# Reshaping a minibinder against a UspA domain protein

The target was a UspA domain protein: MYKRILIPTDGSDVAEAAIEQAVDLAAKYDAELHALYVVDTDAVAYGLGTEQVDRLKQGKFGEMTELREEAESATRFVHELAEEHGVDVVEHHAGGQPHQVIASHAEDNDIDLIVMGSHGRAGVRRALLGSVTERTLRSTHTPVLVVDYQDVE

The starting binder was: MTLKEAVRKFVEHFQGKGPVIVILSDGKSPPIEIEIPPDIVTEEDIDEIVEKIENSENPEEYVRLIEAFQ

A model of the two together, with the target as the first chain:
């Protein structure tokens, strides 16, 4: 019996399979779907000042047009799919170490289930569990469902 | 519904798109990894998944996740 489901997304195609599962579950249980766009500040902080990094951690992308457009694009797919299924969406933007951000948001918003995708690599038959997914599994007490469809590429 | 029947429906939900790996976590115990082949899932495959859940430290949380896909 799930009431609040978290779907972290970085805008990748791999996340789309996880988004589909999260929307299906939210529709079945009439749950709120929490879409969280996470910016990995370690990956983007090179060349940025301390104040810019702090704004990214708060999800304030203002003058960083590419990040803002990526966040809007990633969450747009969640909104479009959720609307087709009659699912309510709550949108979140945040930055930091992704596994910590995900775990903190799950706790702060009383999330009942986290749904995540995993990165596959072209030419690899088994998905390698990505470091964000592996670290999230160790960082939260919230149940996690990880889905990776290897035929995506 | 028995756990075996619930696991069968769970596996059937993910079939049809090729091989898939599903990882279930109860937030407290080591995660359970379920590899779902793209083609035929045998009764032995179902039995192996059931055994992993029954031998886990907190089978009730995994059952809750599995039953979400009914």
């Amino acid at each position: 019996m799930y009431k609040r489901i978290l779907i972290p997304t970085d805008g990748s195609d791999v996340a789309e399979a996880a988004i589909e599962q999260a929307v299906d579950l939210a529709a079945k249980y009439d749950a709120e779907l929490h879409a969280l766009y996470v910016v990995d500040t370690d990956a983007v902080a090179y060349g940025l000042g301390t104040e810019q990094v702090d704004r990214l951690k708060q999800g304030k992308f203002g003058e960083m047009t590419e990040l803002r457009e990526e966040a809007e694009s990633a969450t747009r797919f969640v909104h479009e799919l959720a609307e087709e299924h009659g699912v309510d969406v709550v949108e979140h933007h945040a930055g930091g170490q992704p596994h910590q951000v995900i775990a903190s948001h799950a706790e702060d918003n009383d999330i009942d289930l986290i749904v995540m995708g995993s990165h596959g690599r072209a030419g690899v038959r088994r998905a390698l569990l990505g470091s964000v997914t592996e670290r999230t599994l160790r960082s939260t007490h919230t149940p996690v469902l990880v889905v990776d469809y290897q035929d995506v590429e | 519904m028995t756990l075996k029947e619930a696991v069968r429906k769970f596996v059937e939900h993910f079939q049809g798109k090729g091989p898939v790996i599903v990882i279930l976590s109860d937030g407290k115990s080591p995660p359970i990894e379920i590899e779902i082949p793209p083609d035929i899932v045998t009764e032995e495959d179902i039995d192996e998944i059931v055994e992993k859940i029954e031998n886990s430290e907190n089978p009730e949380e995994y059952v809750r996740l599995i039953e979400a896909f009914q």

All structures and binding changes described here were predicted by computer, not observed in an experiment.

## Design 1: I21F/I23S

Both swaps fell in the binder's first strand. Ile21 and Ile23 formed backbone hydrogen bonds with target Asp148 and Val146, respectively, and Ile23 also nestled against target Leu129 and Val146.

This variant was predicted to bind far less tightly than the starting binder, which remained the current lead. No reliable bound arrangement emerged. Serine probably left a hydrophobic patch uncovered, although the bulkier Phe21 may have contributed.

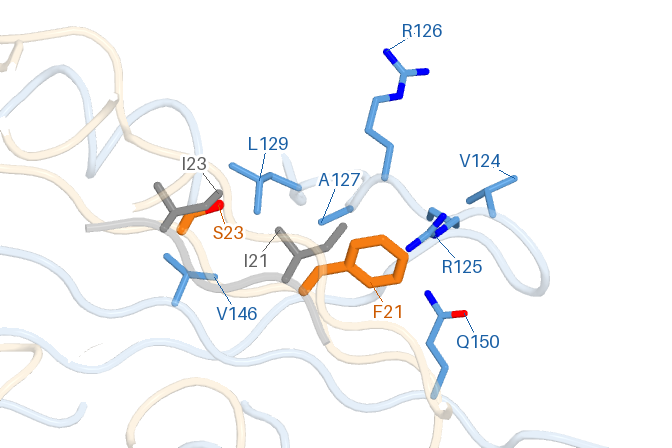
I21F/I23S near target Leu129, Val146 and Gln150, with old side chains in gray, new ones in orange and target residues in blue. These views use one predicted model apiece and draw its polar contacts as dashes; a bond that most other predictions lack is treated as absent in the text.

## Design 2: K17M/I23Y/G27A

Two loop residues changed along with Ile23. Binder Lys17 had rested against target Tyr149, and the backbone of Gly27 had hydrogen-bonded to target His141.

Predicted affinity was severely compromised, and the binder could not be placed with confidence. Tyrosine may have crowded the Ile23 site, or alanine may have restricted the loop, but their effects could not be separated.

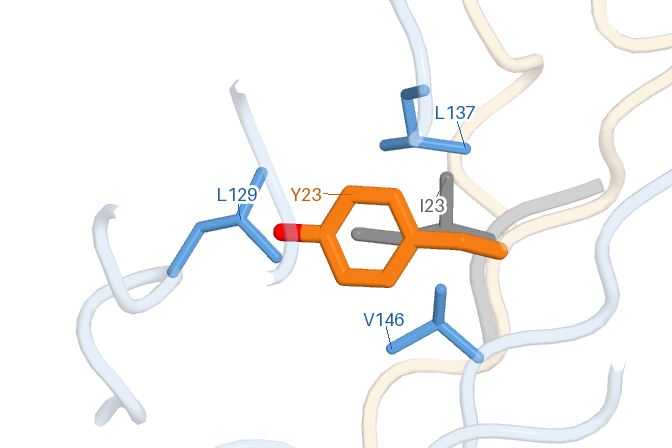
I23Y, overlaid on the earlier design's pose, beside target Leu129, Leu137 and Val146.

## Design 3: K17L/V20Y/E33W

Binder Lys17 and first-strand Val20 both lay against target Tyr149, while Glu33, in the second strand, formed a salt bridge with target Arg126.

The swaps led to a predicted loss of affinity. Leu17 only grazed Tyr149, and Tyr20 merely brushed target Arg126 and Asp148. Trp33 settled against target Ala127 and Leu129, and binder Arg64 against target Tyr2. These additions apparently did not repay the lost salt bridge and packing.

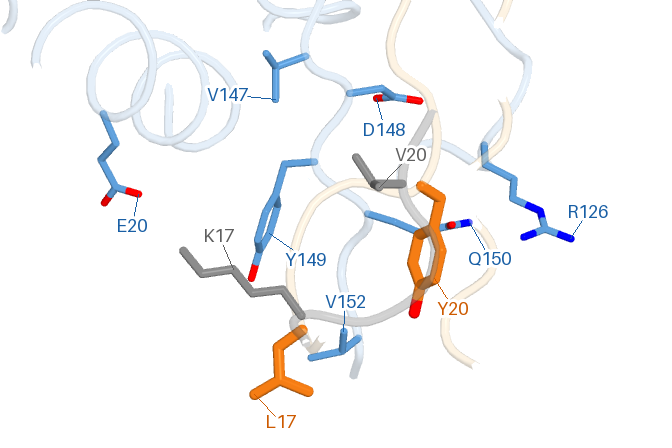
V20Y and K17L near target Arg126, Asp148 and Tyr149.

## Design 4: Y62F

Tyr62, in the binder's third helix, had no lasting contact with the target. The swap removed its hydroxyl group.

According to the prediction, Y62F made the binder better at holding the target, and this design became the current lead. Phe62 made no lasting contact either, so the contacts did not explain the gain. An effect on the binder's own packing was one possibility.

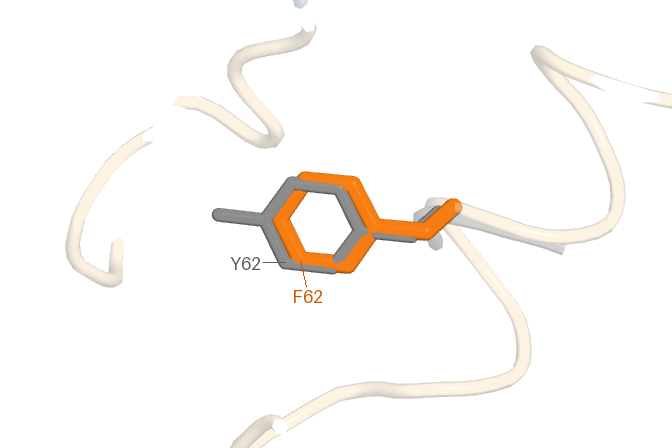
Y62F, with no target residue close enough to be drawn.

## Design 5: I23W

This swap put a large aromatic ring where binder Ile23 had met target Leu129 and Val146.

The variant was expected to bind less tightly than the current lead. Trp23 kept the old contacts, including the backbone bond, and also reached target Ser118 and Asp148. Elsewhere, binder Phe14 shifted from target Gln21 to Tyr149, and Lys17 lost a salt bridge it had made with target Glu20. Making room for the ring probably disturbed the wider interface.

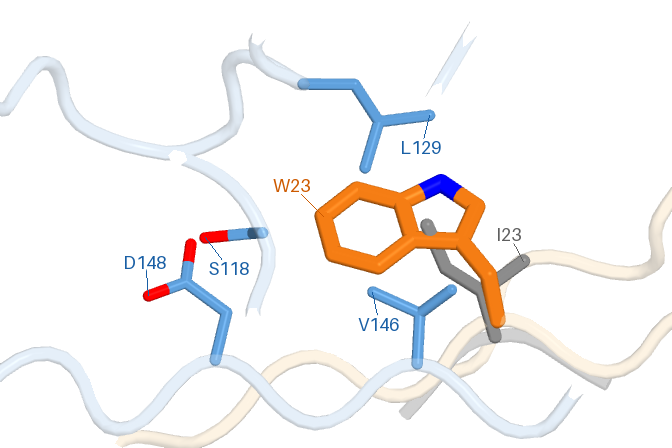
I23W among target Ser118, Leu129, Val146 and Asp148.

## Design 6: V22D/E61I/Q70Y

Binder Val22, in the first strand, lightly touched target Leu145 and Val146. Glu61, in the third helix, had no stable target contact, and the terminal Gln70 hydrogen-bonded through its backbone to target Lys28.

Modelled affinity was badly compromised, with no dependable structure for the complex. A charged aspartate beside hydrophobic residues was a plausible cause, since burying a charge is costly, but it was not tested alone.

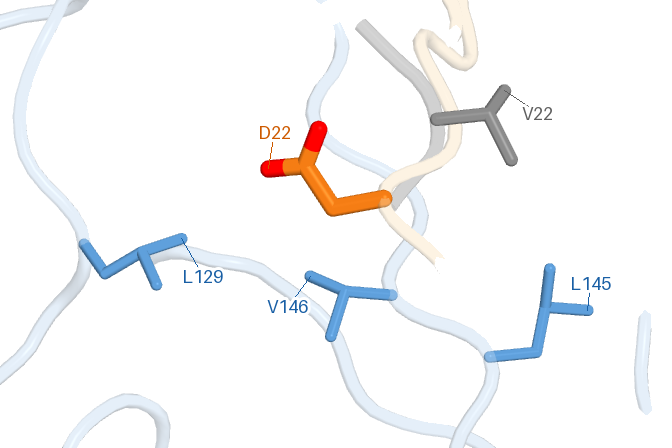
V22D, overlaid on the earlier design's pose, near target Leu129, Leu145 and Val146.

## Design 7: V22A/D26E

Binder Val22, at the edge of target Leu145 and Val146, was shortened. Loop residue Asp26, which skimmed target His141 and Pro143, was lengthened.

The result was a large loss of predicted affinity. Ala22 kept the faint contacts, and Glu26 leaned on Pro143, but binder Gly27 lost its bond to His141. Binder Lys17 switched its salt bridge from target Glu20 to Asp24, and Phe69 gained a backbone bond to target Tyr29. A disturbed loop or a less well supported strand could have been responsible.

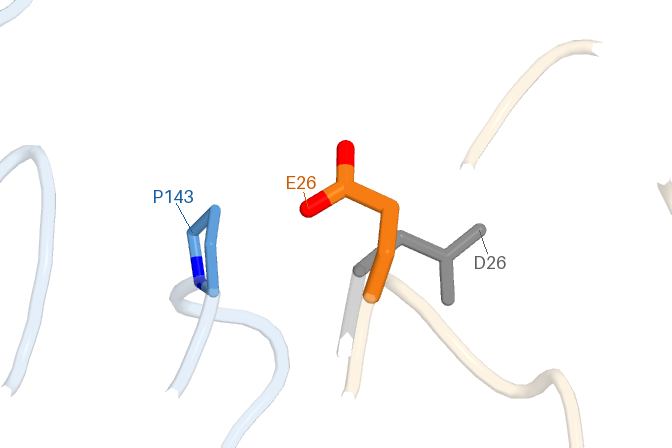
D26E beside target Pro143.

## Design 8: R64M/L65W

These neighbours in the binder's third helix made only glancing contacts, Arg64 with target Met1 and Tyr2, and Leu65 with target Tyr2 and Leu113.

The prediction had this pair making the binder much worse at holding the target. It gave no trustworthy binding pose. Tryptophan may have been too bulky for the space, though removing the arginine could also have mattered.

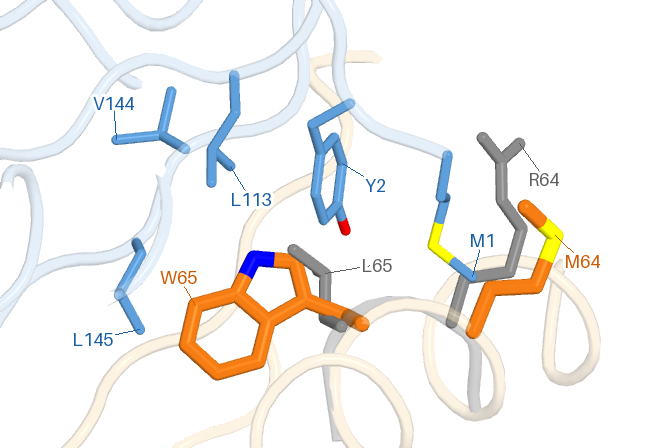
R64M/L65W, overlaid on the earlier design's pose, near target Met1, Tyr2 and Leu113.

## Design 9: S25L

Ser25, in the binder's first strand, sat against target Val144 and paired with it backbone to backbone.

The S25L variant was computed to bind far less tightly than the current lead, and its position on the target was uncertain. The paired strands probably left room for only a small side chain here.

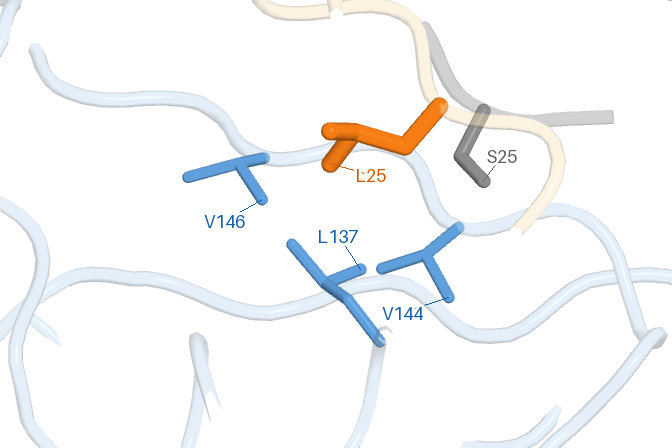
S25L near target Leu137, Val144 and Val146.

## Design 10: V20P

Proline replaced binder Val20, the first-strand residue lying against target Tyr149.

Predicted affinity was compromised. Pro20 lost that packing and only brushed target Asp148 and Gln150, while binder Leu65 settled against target Tyr2. Proline is rigid and lacks a backbone NH, which likely suited this stretch of strand poorly.

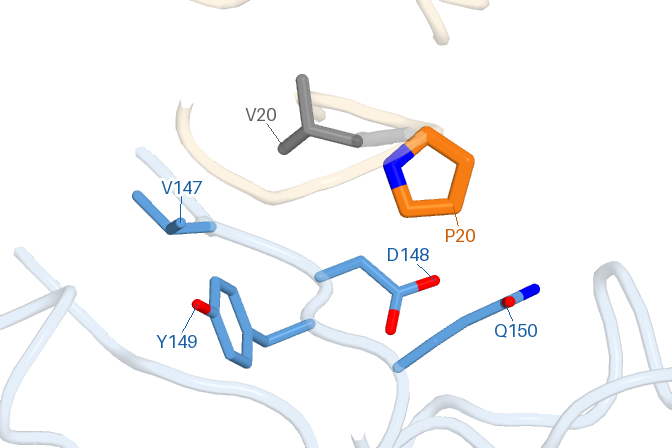
V20P beside target Val147, Asp148, Tyr149 and Gln150.

## Design 11: L65Y

Binder Leu65, in marginal contact with target Tyr2 and Leu113, was now swapped on its own.

L65Y brought a large predicted affinity loss. Tyr65 pressed against target Pro143 and Val144, hydrogen-bonded to the backbone of Val144 and Leu145, and made a backbone bond to Tyr2. Binder Phe14, Ser25 and Phe69 also gained packing. However, binder His13, Gly27 and Gln70 lost their hydrogen bonds to target Gln21, His141 and Lys28, respectively. The ring seemingly won its local contacts by shifting the binder away from its other anchors.

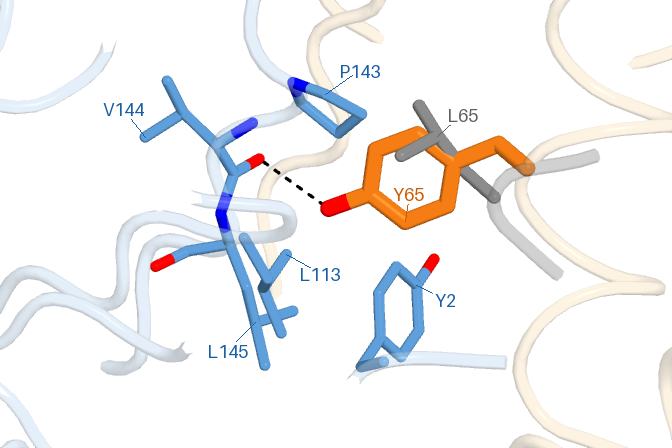
L65Y, with the old binder overlaid on the new pose, near target Tyr2, Pro143, Val144 and Leu145.

## Design 12: I21V/E33R

In the current lead, binder Ile21 paired with the backbone of target Asp148 and rested on Gln150. Binder Glu33 no longer had a steady partner on the target.

By the prediction, I21V/E33R improved the binder's hold, and it became the current lead, with Y62F retained. Val21 preserved the isoleucine's contacts, and Arg33 just reached target Ala127. The contacts offered no clear explanation, and neither swap could be credited alone.

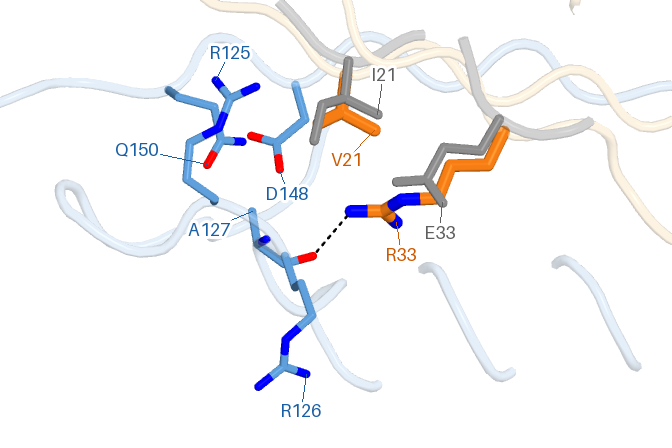
I21V/E33R near target Arg126, Ala127, Asp148 and Gln150.

## Design 13: P19I/V20G/L65M

Binder Pro19, in the loop before the first strand, lay against target Gln150 and bonded to its backbone. Val20 contacted target Tyr149, and Leu65 grazed target Tyr2 and Leu113.

This variant was predicted to bind more tightly than the current lead and replaced it. Ile19 packed against target Val147, while binder Gly20 and Gly18 paired with the backbones of target Asp148 and Gln150, respectively. Met65 reached target Pro143, and binder Arg64 bonded to the backbone of target Met1. Binder Lys17 and Val21 gave up their packing on Tyr149 and Gln150.

Removing proline and adding glycine may have freed the backbone to pair more fully, while flexible methionine may have fitted where rings did not. No swap was isolated.

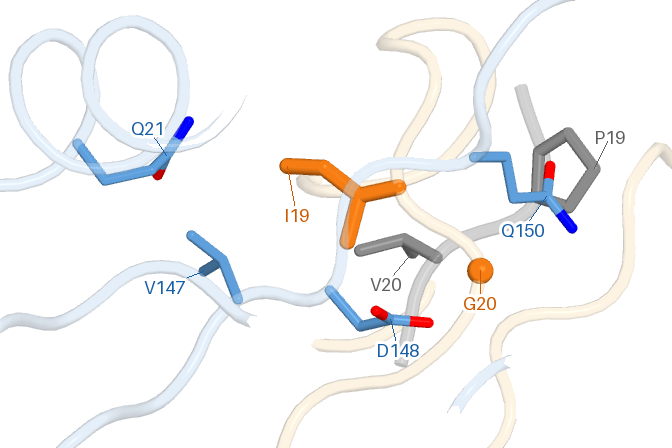
P19I and V20G, with the old binder overlaid on the new pose, near target Val147, Asp148 and Gln150.

## Design 14: M65R

Binder Met65, newly settled against target Pro143, was swapped for arginine.

Computed affinity was heavily compromised, and no convincing complex was found. Arginine is flexible too, but its extra length and charge probably suited these largely hydrophobic surroundings poorly.

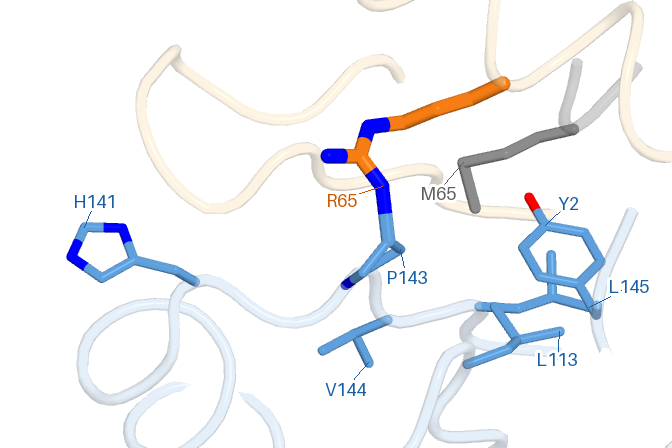
M65R near target Tyr2, Leu113, Pro143 and Leu145.

## Design 15: A68K

Ala68, near the end of the binder's third helix, was tucked against target Tyr29 and made backbone hydrogen bonds to Lys28 and Tyr29.

The swap produced a steep loss of predicted affinity. Lys68 lay against target Met1 and Tyr2 instead, and binder Arg64 lost its bond to Met1. Binder Phe14, Ile19 and Phe69 gained contacts with target Leu145, Gln21 and Tyr29, respectively. The long side chain likely prevented the helix from seating as before.

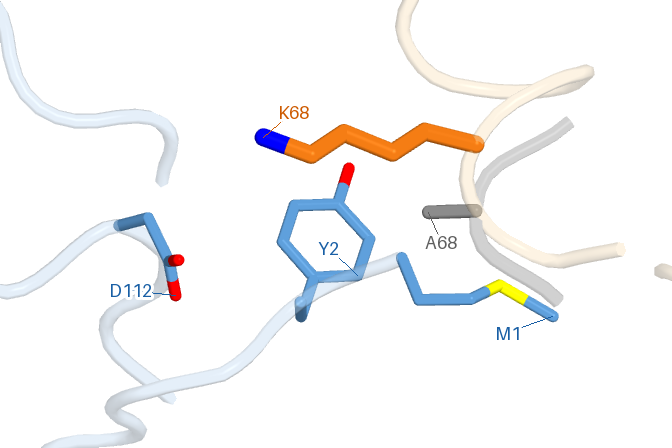
A68K, with the old binder overlaid on the new pose, near target Met1, Tyr2 and Asp112.

## Design 16: R64K

Binder Arg64 lay along target Met1 and Tyr2 and hydrogen-bonded to the backbone of Met1.

According to the prediction, R64K left the binder about as good at holding the target, and the current lead was kept. Lys64 retained only the packing against Met1, suggesting that arginine's other contacts added little.

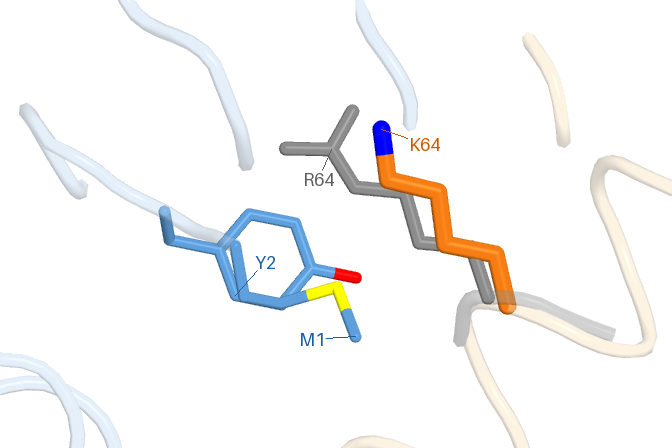
R64K beside target Met1 and Tyr2.

## The resulting binder

Design 13 was the best overall, carrying P19I/V20G/I21V/E33R/Y62F/L65M. It was predicted to bind far better than the starting binder, with a confidently modelled interface.

Its sequence was: MTLKEAVRKFVEHFQGKGIGVVILSDGKSPPIRIEIPPDIVTEEDIDEIVEKIENSENPEEFVRMIEAFQ

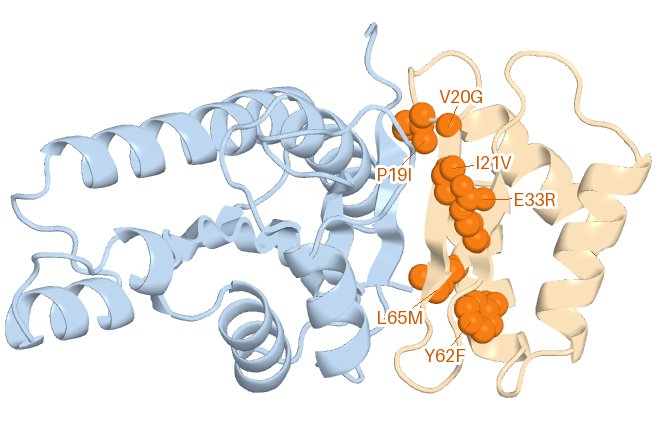
The final complex, with the target in pale blue, the binder in pale orange and side chains that differ from the start as orange spheres.

## What this target wants from a binder

The predictions favored a binder whose residues 18 to 25 paired backbone to backbone along target Val144 to Gln150. They preferred a medium-sized hydrophobic isoleucine at binder position 23, against target Leu129 and Val146, and a small serine at 25. Binder Ile19, Gly20 and Val21 did well, although only in combinations, and Phe62 helped without steady target contact.

In the binder's third helix, the favored arrangement had a flexible, uncharged methionine at 65 and a small alanine at 68, with either arginine or lysine at 64. Binder Phe14 and Phe69, never swapped, covered target Gln21 and the Leu25 and Leu145 patch, respectively. Hydrogen bonds from binder His13, Gly27 and Gln70 completed the interface.

The predictions disfavored proline at binder position 20, tryptophan at 23, leucine at 25, tyrosine or arginine at 65, and lysine at 68. Both combinations that replaced Val22 also fared badly. Larger side chains often added local contacts while disturbing distant ones, so the predictions favored swaps that suited the whole interface.